Editing a minibinder against a MarR family transcriptional regulator

The binder covers two helical patches on its target, a MarR family transcriptional regulator. One displays tryptophans among charged and aliphatic side chains, and the other is rich in basic residues. The binder itself has 74 residues and three helices.

Target sequence: MSGDDSQQARWLDDREKHVWLTLREFIWGFPAALDRQAQRDSALSIAEYSVLAALSEAQEHRMRAGDLASELGWQRSRLSHLVGRMEAKGLVERAISCDDGRGQDVALTDAGWSAIRAAAPGHVTFVREAVFDPLTPAEQDALESALTRIRTRIADDGLWAASKAPESCPPDVDPECETGG

Starting binder sequence: SAAVDEIERRLDEVRQAAHGDPRELWRKLQELKSIIEALLAEYEAQGLILSEDFARLESAYDSAKMMMSFLMVP

This is the structural model for those sequences.
């Protein structure tokens, strides 16, 4: 083995395997835990919570559907189905985009705003109790450092997806959309 | 529905076996992905894309894809 190891993949040893499997287990299970918490405490799925949270932070509580899908990391068709269900519940509404008249904006309704305000405290409490309370401050610092170093190394290879910031206004604004809808 | 409940249960079983044999886990996830695709198509054909079961199937599909990305690709 020794003479040729530099030309072969270096496989994970037992300790590295355990660290990797621990990370994988967390990534597989944590989103499910978030969804269970959201449903228990607010009757929202985590997907619904995420849409409402994103819209609540957006200018005028609205986003272009494409920007919303991109921010959530979802395909457009999945977002469209979710928005349709949320619209049926009165949580959001669709509008023709003022920017080009072809896309759709998704906007928070008053009921959607009330729902996210009611849900956010429980979500924050869960994150505090599940992620931060079990860790010492030193462990929290180490976690942040480790994840940042890993992300940076992946980004150095060009493999970390760049998130585009949502634009409040496109470069070419359609005056017809702005003036009359 | 009982079919969607079973899919979610099987996904949870895979999550709990995250330290298991990656080829076996891949096979299980691939099977689930195929079953979910068929059900999504069936629900869409019946005009049920706004149903809660369809939402659960979409979520399960994305979970299966994400989980497979952590395993060895055949």
């Amino acid at each position: 083995m020794s003479g040729d190891d530099s030309q072969q993949a270096r496989w994970l040893d037992d300790r590295e395997k355990h660290v990797w499997l621990t990370l994988r287990e967390f990534i597989w299970g944590f989103p499910a835990a978030l969804d269970r918490q959201a449903q228990r405490d607010s009757a929202l799925s985590i997907a619904e919570y995420s849409v409402l949270a994103a819209l609540s932070e957006a200018q005028e509580h609205r986003m272009r559907a494409g920007d919303l899908a991109s921010e959530l990391g979802w395909q457009r068709s999945r977002l469209s189905h979710l928005v349709g269900r949320m619209e049926a519940k009165g949580l959001v509404e669709r509008a023709i985009s003022c920017d080009d008249g072809r896309g759709q904006d998704v906007a928070l309704t008053d009921a959607g705003w009330s729902a996210i305000r009611a849900a956010a405290p429980g979500h924050v409490t869960f994150v505090r109790e599940a992620v931060f309370d079990p860790l010492t401050p030193a462990e929290q610092d180490a976690l942040e450092s480790a994840l940042t170093r890993i992300r940076t190394r992946i980004a150095d290879d060009g493999l970390w997806a760049a998130s585009k910031a949502p634009e409040s206004c496109p470069p070419d604004v359609d005056p017809e959309c702005e003036t009359g809808g | 529905s009982a079919a969607v409940d079973e899919i979610e249960r099987r996904l949870d079983e895979v999550r709990q076996a995250a330290h298991g044999d990656p080829r076996e886990l891949w096979r299980k996830l691939q099977e689930l992905k195929s079953i979910i695709e068929a059900l999504l198509a069936e629900y869409e054909a019946q005009g049920l894309i706004l149903s809660e079961d369809f939402a659960r199937l979409e979520s399960a599909y994305d979970s299966a894809k994400m989980m497979m990305s952590f395993l060895m690709v055949p």

The structures and outcomes described here are computed predictions, unverified by experiment. Each variant is built from, and compared with, the best design so far, called the parent sequence. Edited residues always belong to the binder.

We begin with p.Glu58Met, in helix 3. The glutamate packs against target Arg78 and His81, hydrogen-bonds to that histidine and forms a salt bridge with target Arg85. The predicted verdict is reduced binding, so Glu58 stays. Methionine keeps only the packing on Arg78, probably because it lacks a carboxylate to complement this basic patch.

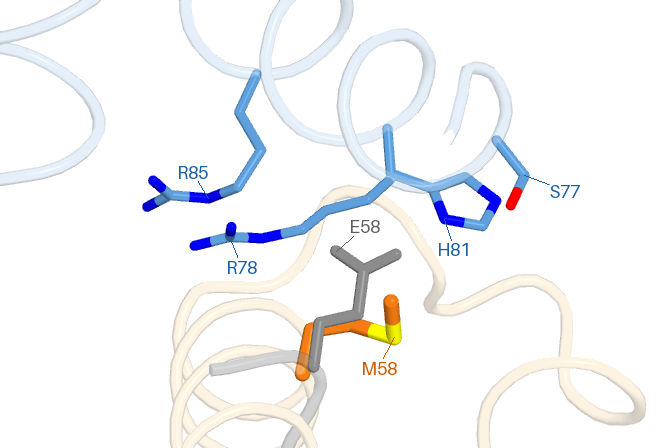
The p.Glu58Met edit beside target Arg78, His81 and Arg85, with the old side chain gray, the new one orange and target residues blue. Throughout, dashed lines are the polar contacts of just the one model drawn; the text counts only contacts that most of the models share.

Further along helix 3, p.Met67Leu replaces a methionine resting on target Trp28. Against the parent sequence, this edit likely loses on binding by a wide margin and is discarded. The variant has no reliable bound position, so its contacts cannot be read. Perhaps branched leucine cannot fit against the ring as flexible methionine does.

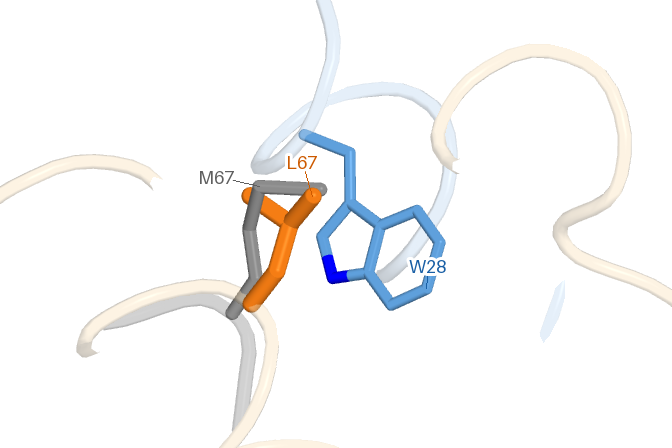
The p.Met67Leu edit beside target Trp28.

The edit p.Ser59Asp changes a helix 3 serine that only grazes target Arg78. The binder bearing it is predicted to stick better than the parent sequence, and it becomes the new parent. Asp59 forms a salt bridge with Arg78, apparently outweighing any repulsion from nearby target Asp35. Binder Phe70 also gains a backbone hydrogen bond to target Arg24.

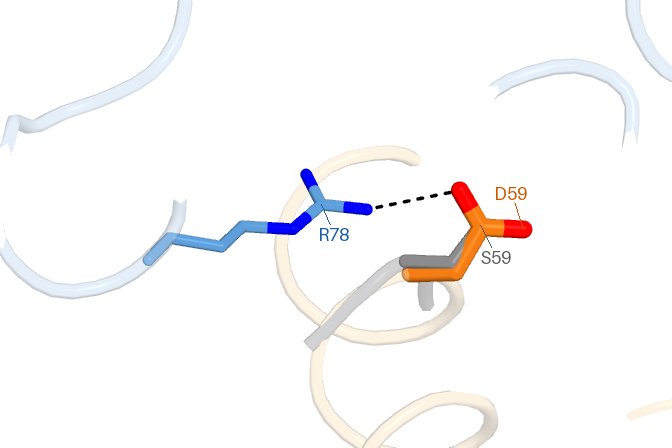
The p.Ser59Asp edit beside target Arg78.

Consider p.His19Arg with p.Ile49Val, both in loops. His19 packs on target Leu21 and Glu25 and hydrogen-bonds to the latter, while Ile49 lies against target His81. Predicted affinity is raised, and both edits carry forward. Arg19 keeps the packing and makes a salt bridge with Glu25; Val49 still touches His81 and shows a backbone hydrogen bond to target Arg85. The charge pair is a plausible cause, but the edits are not tested separately.

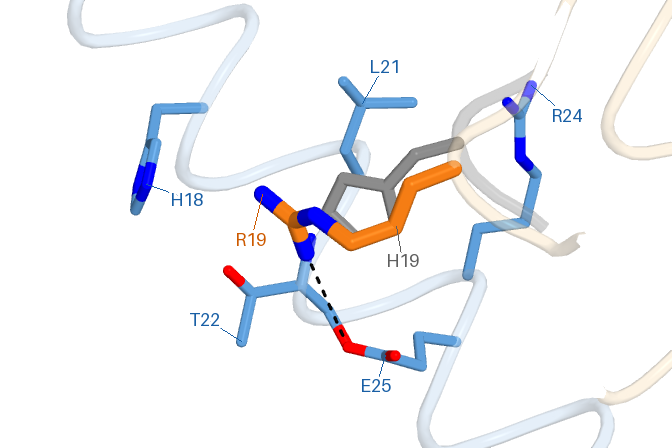
The p.His19Arg edit beside target Leu21 and Glu25.

The next variant combines p.Pro22Asp in helix 2 with p.Ala64Val in helix 3, where neither old residue steadily touches the target. It is a keeper, predicted to bind better, and becomes the parent sequence. Asp22 forms a salt bridge with target Arg24, while Val64 makes no lasting contact. Binder Arg19 and Gly20 gain hydrogen bonds to target His18 and Arg24 respectively, and binder Met72 settles on target Trp20. The aspartate may anchor the neighboring loop, although a contribution from valine cannot be excluded.

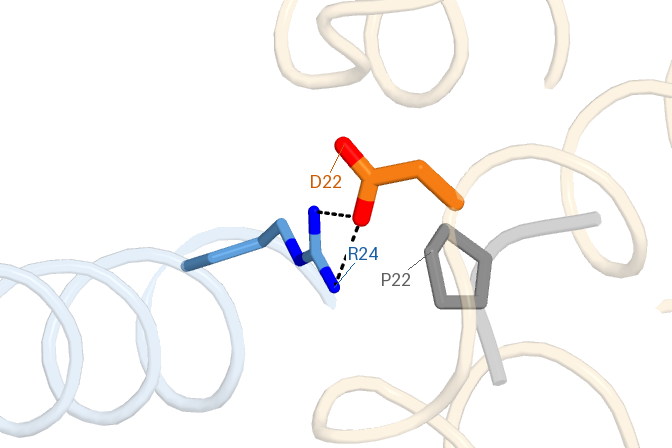
The p.Pro22Asp edit beside target Arg24.

In helix 3, p.Phe70Met replaces a ring that packs on target Trp20, Arg24, Ile27 and Trp28, at a position whose backbone hydrogen-bonds to Arg24. The computed verdict is essentially unchanged binding, so the parent stands. Methionine loses Trp28 and the hydrogen bond but keeps the other packing, and binder Met66 now reaches Ile27. A flexible hydrophobic chain seems an adequate substitute here.

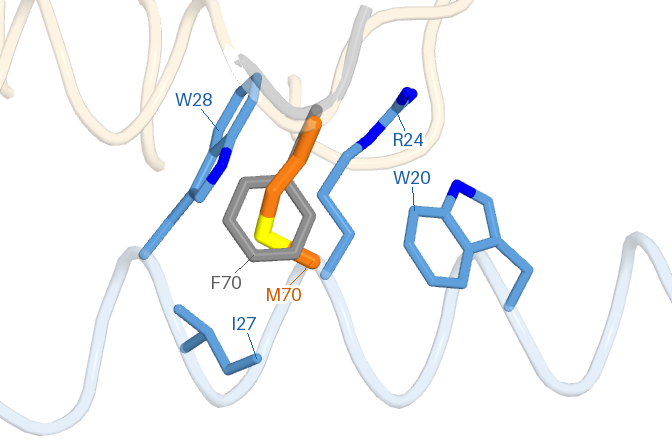
The p.Phe70Met edit beside target Trp20, Arg24, Ile27 and Trp28.

The edit p.Ala18Ile falls in the loop after helix 1, where alanine packs on target Glu25 and Trp28 and hydrogen-bonds through its backbone to target Arg24. Against the parent sequence it likely loses heavily on binding, and Ala18 stays. Isoleucine keeps the Glu25 and Arg24 contacts but leaves Trp28. Binder Arg19 and Gly20 also lose hydrogen bonds, suggesting that the added bulk displaces the loop.

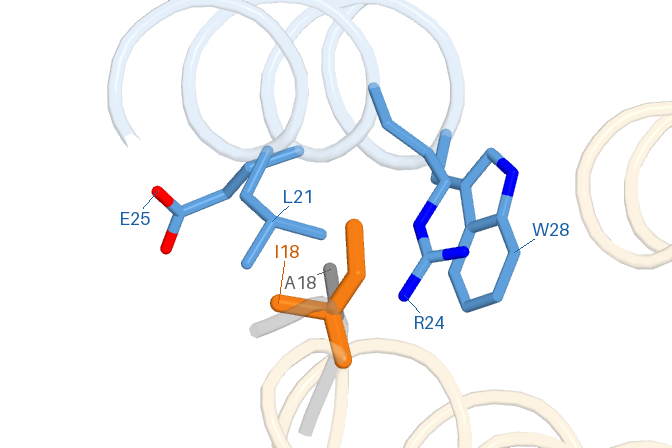
The p.Ala18Ile edit beside target Arg24, Glu25 and Trp28.

Now p.Phe70Met is paired with p.Pro74Arg. Phe70 sits among the target's tryptophans as before, and the terminal proline has no steady partner. The binder bearing both is expected to stick about as well as the parent sequence, which is retained. Met70 again misses target Trp28, though its backbone bond survives. Arg74 finds no lasting contact, so its charge probably adds little.

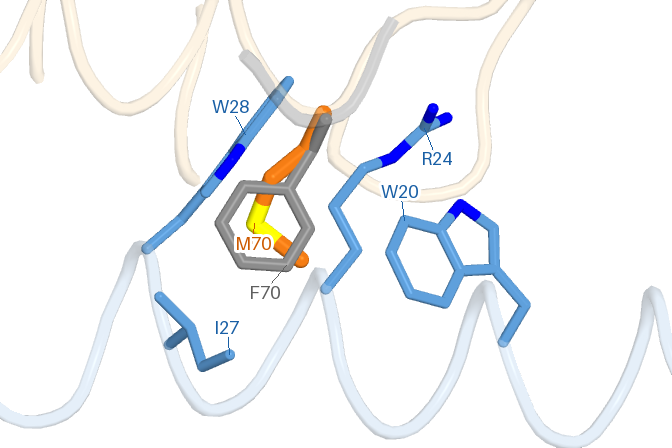
The p.Phe70Met edit beside target Trp20, Arg24, Ile27 and Trp28.

Consider p.Val14Leu with p.Phe70Met. Val14, in helix 1, only brushes target Trp28, against which Phe70 packs. Modelled affinity is neither appreciably raised nor lowered, and neither edit is kept. Leu14 remains at the fringe of that ring, so its extra carbon seems to buy nothing, and Met70 packs as it did before.

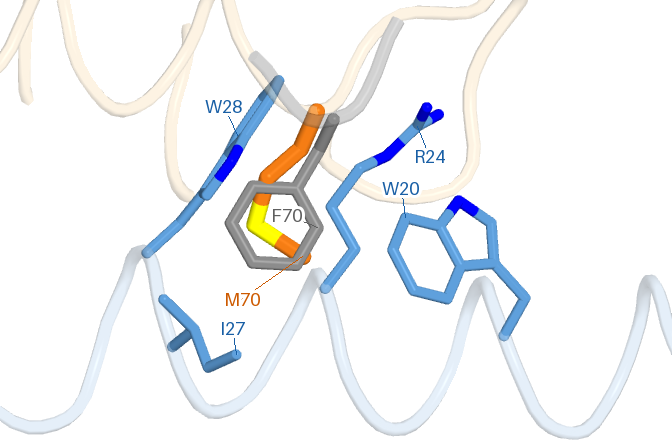
The p.Phe70Met edit with target Trp20, Arg24, Ile27 and Trp28.

Another variant joins p.Ala18Thr to p.Glu58Arg. Ala18 nestles against target Glu25 and Trp28, while Glu58 packs on target Arg78 and hydrogen-bonds to His81. This one is dropped, with far worse predicted binding. Thr18 keeps alanine's contacts, yet its loop neighbors lose the same bonds as with isoleucine. Arg58 has no steady contact, plausibly because the basic patch repels it. Either edit, or both, could be responsible.

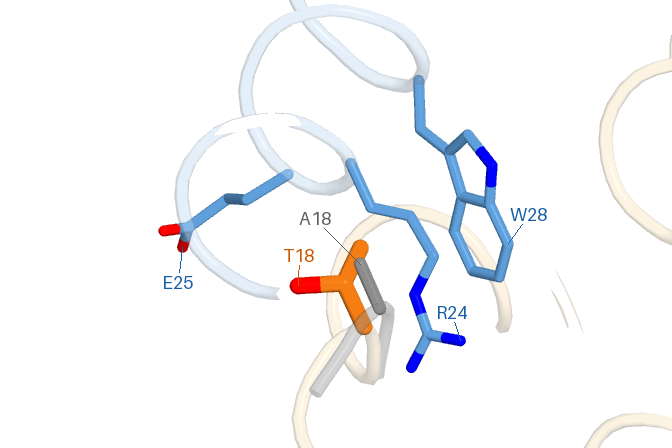
The p.Ala18Thr edit beside target Arg24, Glu25 and Trp28.

The pair p.Ala18Ile and p.Phe70His alters two residues that both touch target Arg24 and Trp28. The predicted verdict is greatly reduced binding, and the parent stands. Ile18 retains only its packing on target Glu25, and the loop again loses hydrogen bonds. His70 hydrogen-bonds to Trp28 but gives up target Trp20 and the backbone bond to Arg24. Since isoleucine alone brings a large predicted loss, this says little about histidine.

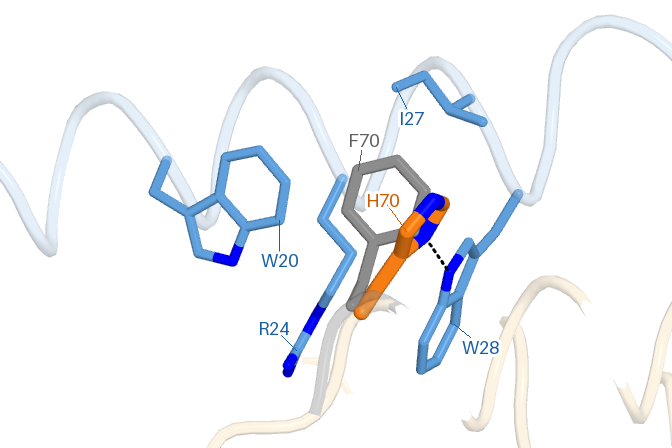
The p.Phe70His edit beside target Trp20, Arg24, Ile27 and Trp28.

Next come p.Gly20Asn and p.Glu58Leu. The loop glycine makes a backbone hydrogen bond to target Arg24, and the glutamate engages target Arg78 and His81. Against the parent sequence, the pair likely loses on binding and is set aside. Asn20 preserves the backbone bond, but Leu58 only skims His81, and binder Val49, Leu50 and Asp62 each lose packing on the basic patch. That points toward the missing carboxylate, without clearing asparagine.

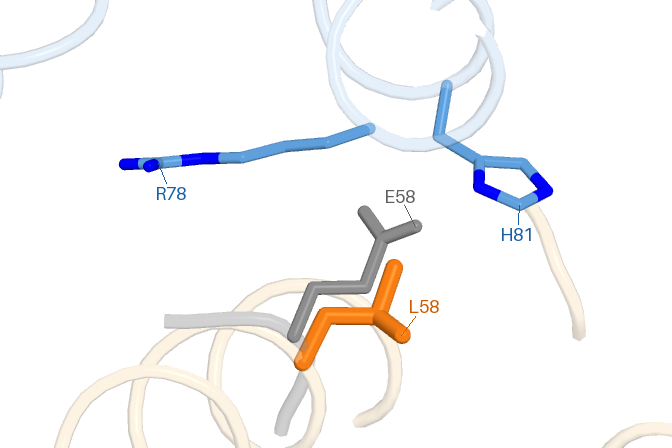
The p.Glu58Leu edit beside target Arg78 and His81.

In p.Arg19Pro with p.Ala55Val, the arginine being replaced hydrogen-bonds to target His18, Leu21 and Thr22 and pairs with target Glu25; the helix 3 alanine packs on target Arg85. The binder bearing both is predicted to stick far worse than the parent sequence, so neither is kept. Pro19 scarcely reaches Glu25, binder Ala18 loses its contacts, and Val55 packs on target Leu82 instead. Proline probably both removes the polar network and reshapes the loop, though valine's share is unknown.

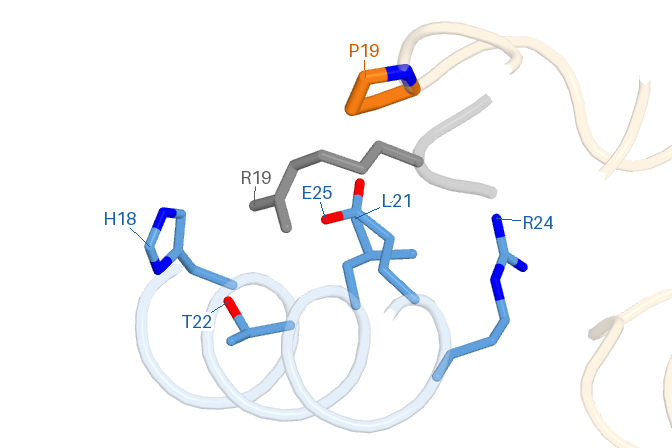
The p.Arg19Pro edit beside target His18, Leu21, Thr22 and Glu25.

Consider p.Leu25Gln, in helix 2, where leucine packs on target Trp28. Expected affinity is about level with the parent sequence, which stays. Glutamine makes only glancing contact, while binder Val14 now packs on the ring, perhaps compensating.

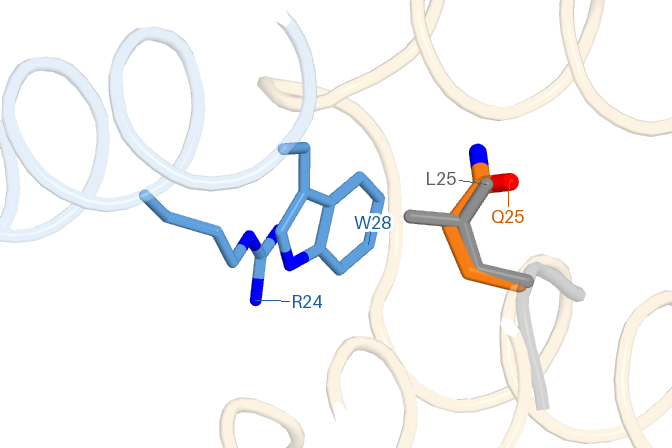
The p.Leu25Gln edit beside target Arg24 and Trp28.

The p.Glu58Tyr variant replaces the glutamate that lies on target Arg78 and hydrogen-bonds to His81. It is dropped, being predicted to bind worse. Tyrosine packs on both residues and hydrogen-bonds to target Ser77, but lacks the negative charge and the bond to His81. Extra packing apparently cannot replace those.

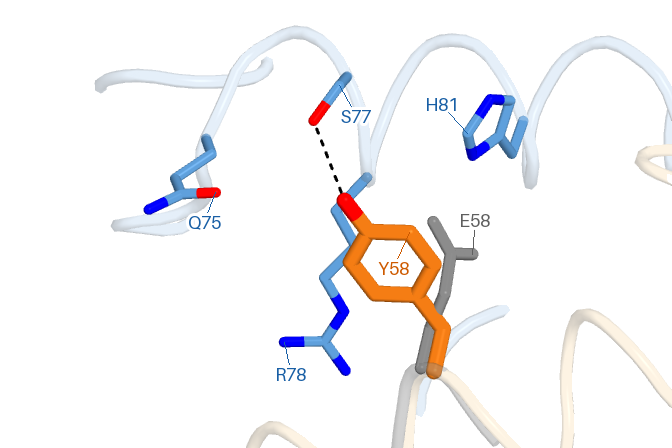
The p.Glu58Tyr edit beside target Ser77, Arg78 and His81.

The loop edits p.Val49Glu and p.Met72Leu replace a valine touching target His81 and a methionine touching target Leu12 and Trp20. The computed verdict is roughly unchanged binding, and the parent is retained. Glu49 keeps the packing and adds a backbone hydrogen bond to target Arg85, but no salt bridge. Leu72 holds only Trp20. Both sites may be tolerant, or small effects may cancel.

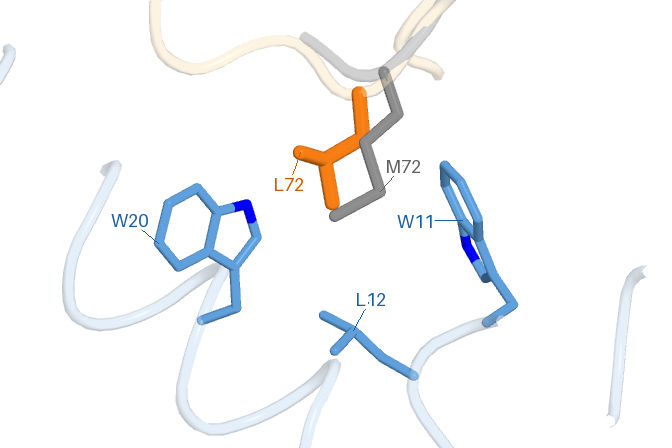
The p.Met72Leu edit beside target Leu12 and Trp20.

The best design overall carries p.His19Arg, p.Pro22Asp, p.Ile49Val, p.Ser59Asp and p.Ala64Val. It is predicted to bind far better than the starting design, with a confidently modelled interface.

Final binder sequence: SAAVDEIERRLDEVRQAARGDDRELWRKLQELKSIIEALLAEYEAQGLVLSEDFARLEDAYDSVKMMMSFLMVP

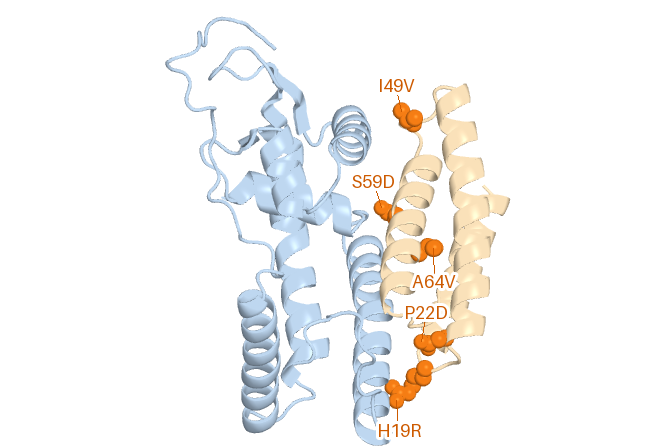
The whole final complex, with the target pale blue, the binder pale orange and side chains that differ from the start as orange spheres.

On the target's basic patch, the predictions favor acidic binder residues: Glu58 against His81 and Arg78, and Asp59 paired with Arg78. Binder Asp62 and Glu52 add salt bridges to Arg78 and Arg85, though neither is varied. Every variant replacing Glu58, whether with an aliphatic, aromatic or positive side chain, fares worse.

On the tryptophan patch, the predictions favor a small Ala18 tucked against target Glu25 and Trp28, with Arg19 pairing with target Glu25 and Asp22 with target Arg24, although those two each arrive with a second edit. They also favor Met67 on Trp28 and a sizable hydrophobic residue, phenylalanine or methionine, at binder position 70. Binder positions 14, 25, 49, 72 and 74 appear more forgiving. The changes to avoid are branched side chains at 18, leucine at 67, loss of the acid at 58 and, probably, proline at 19.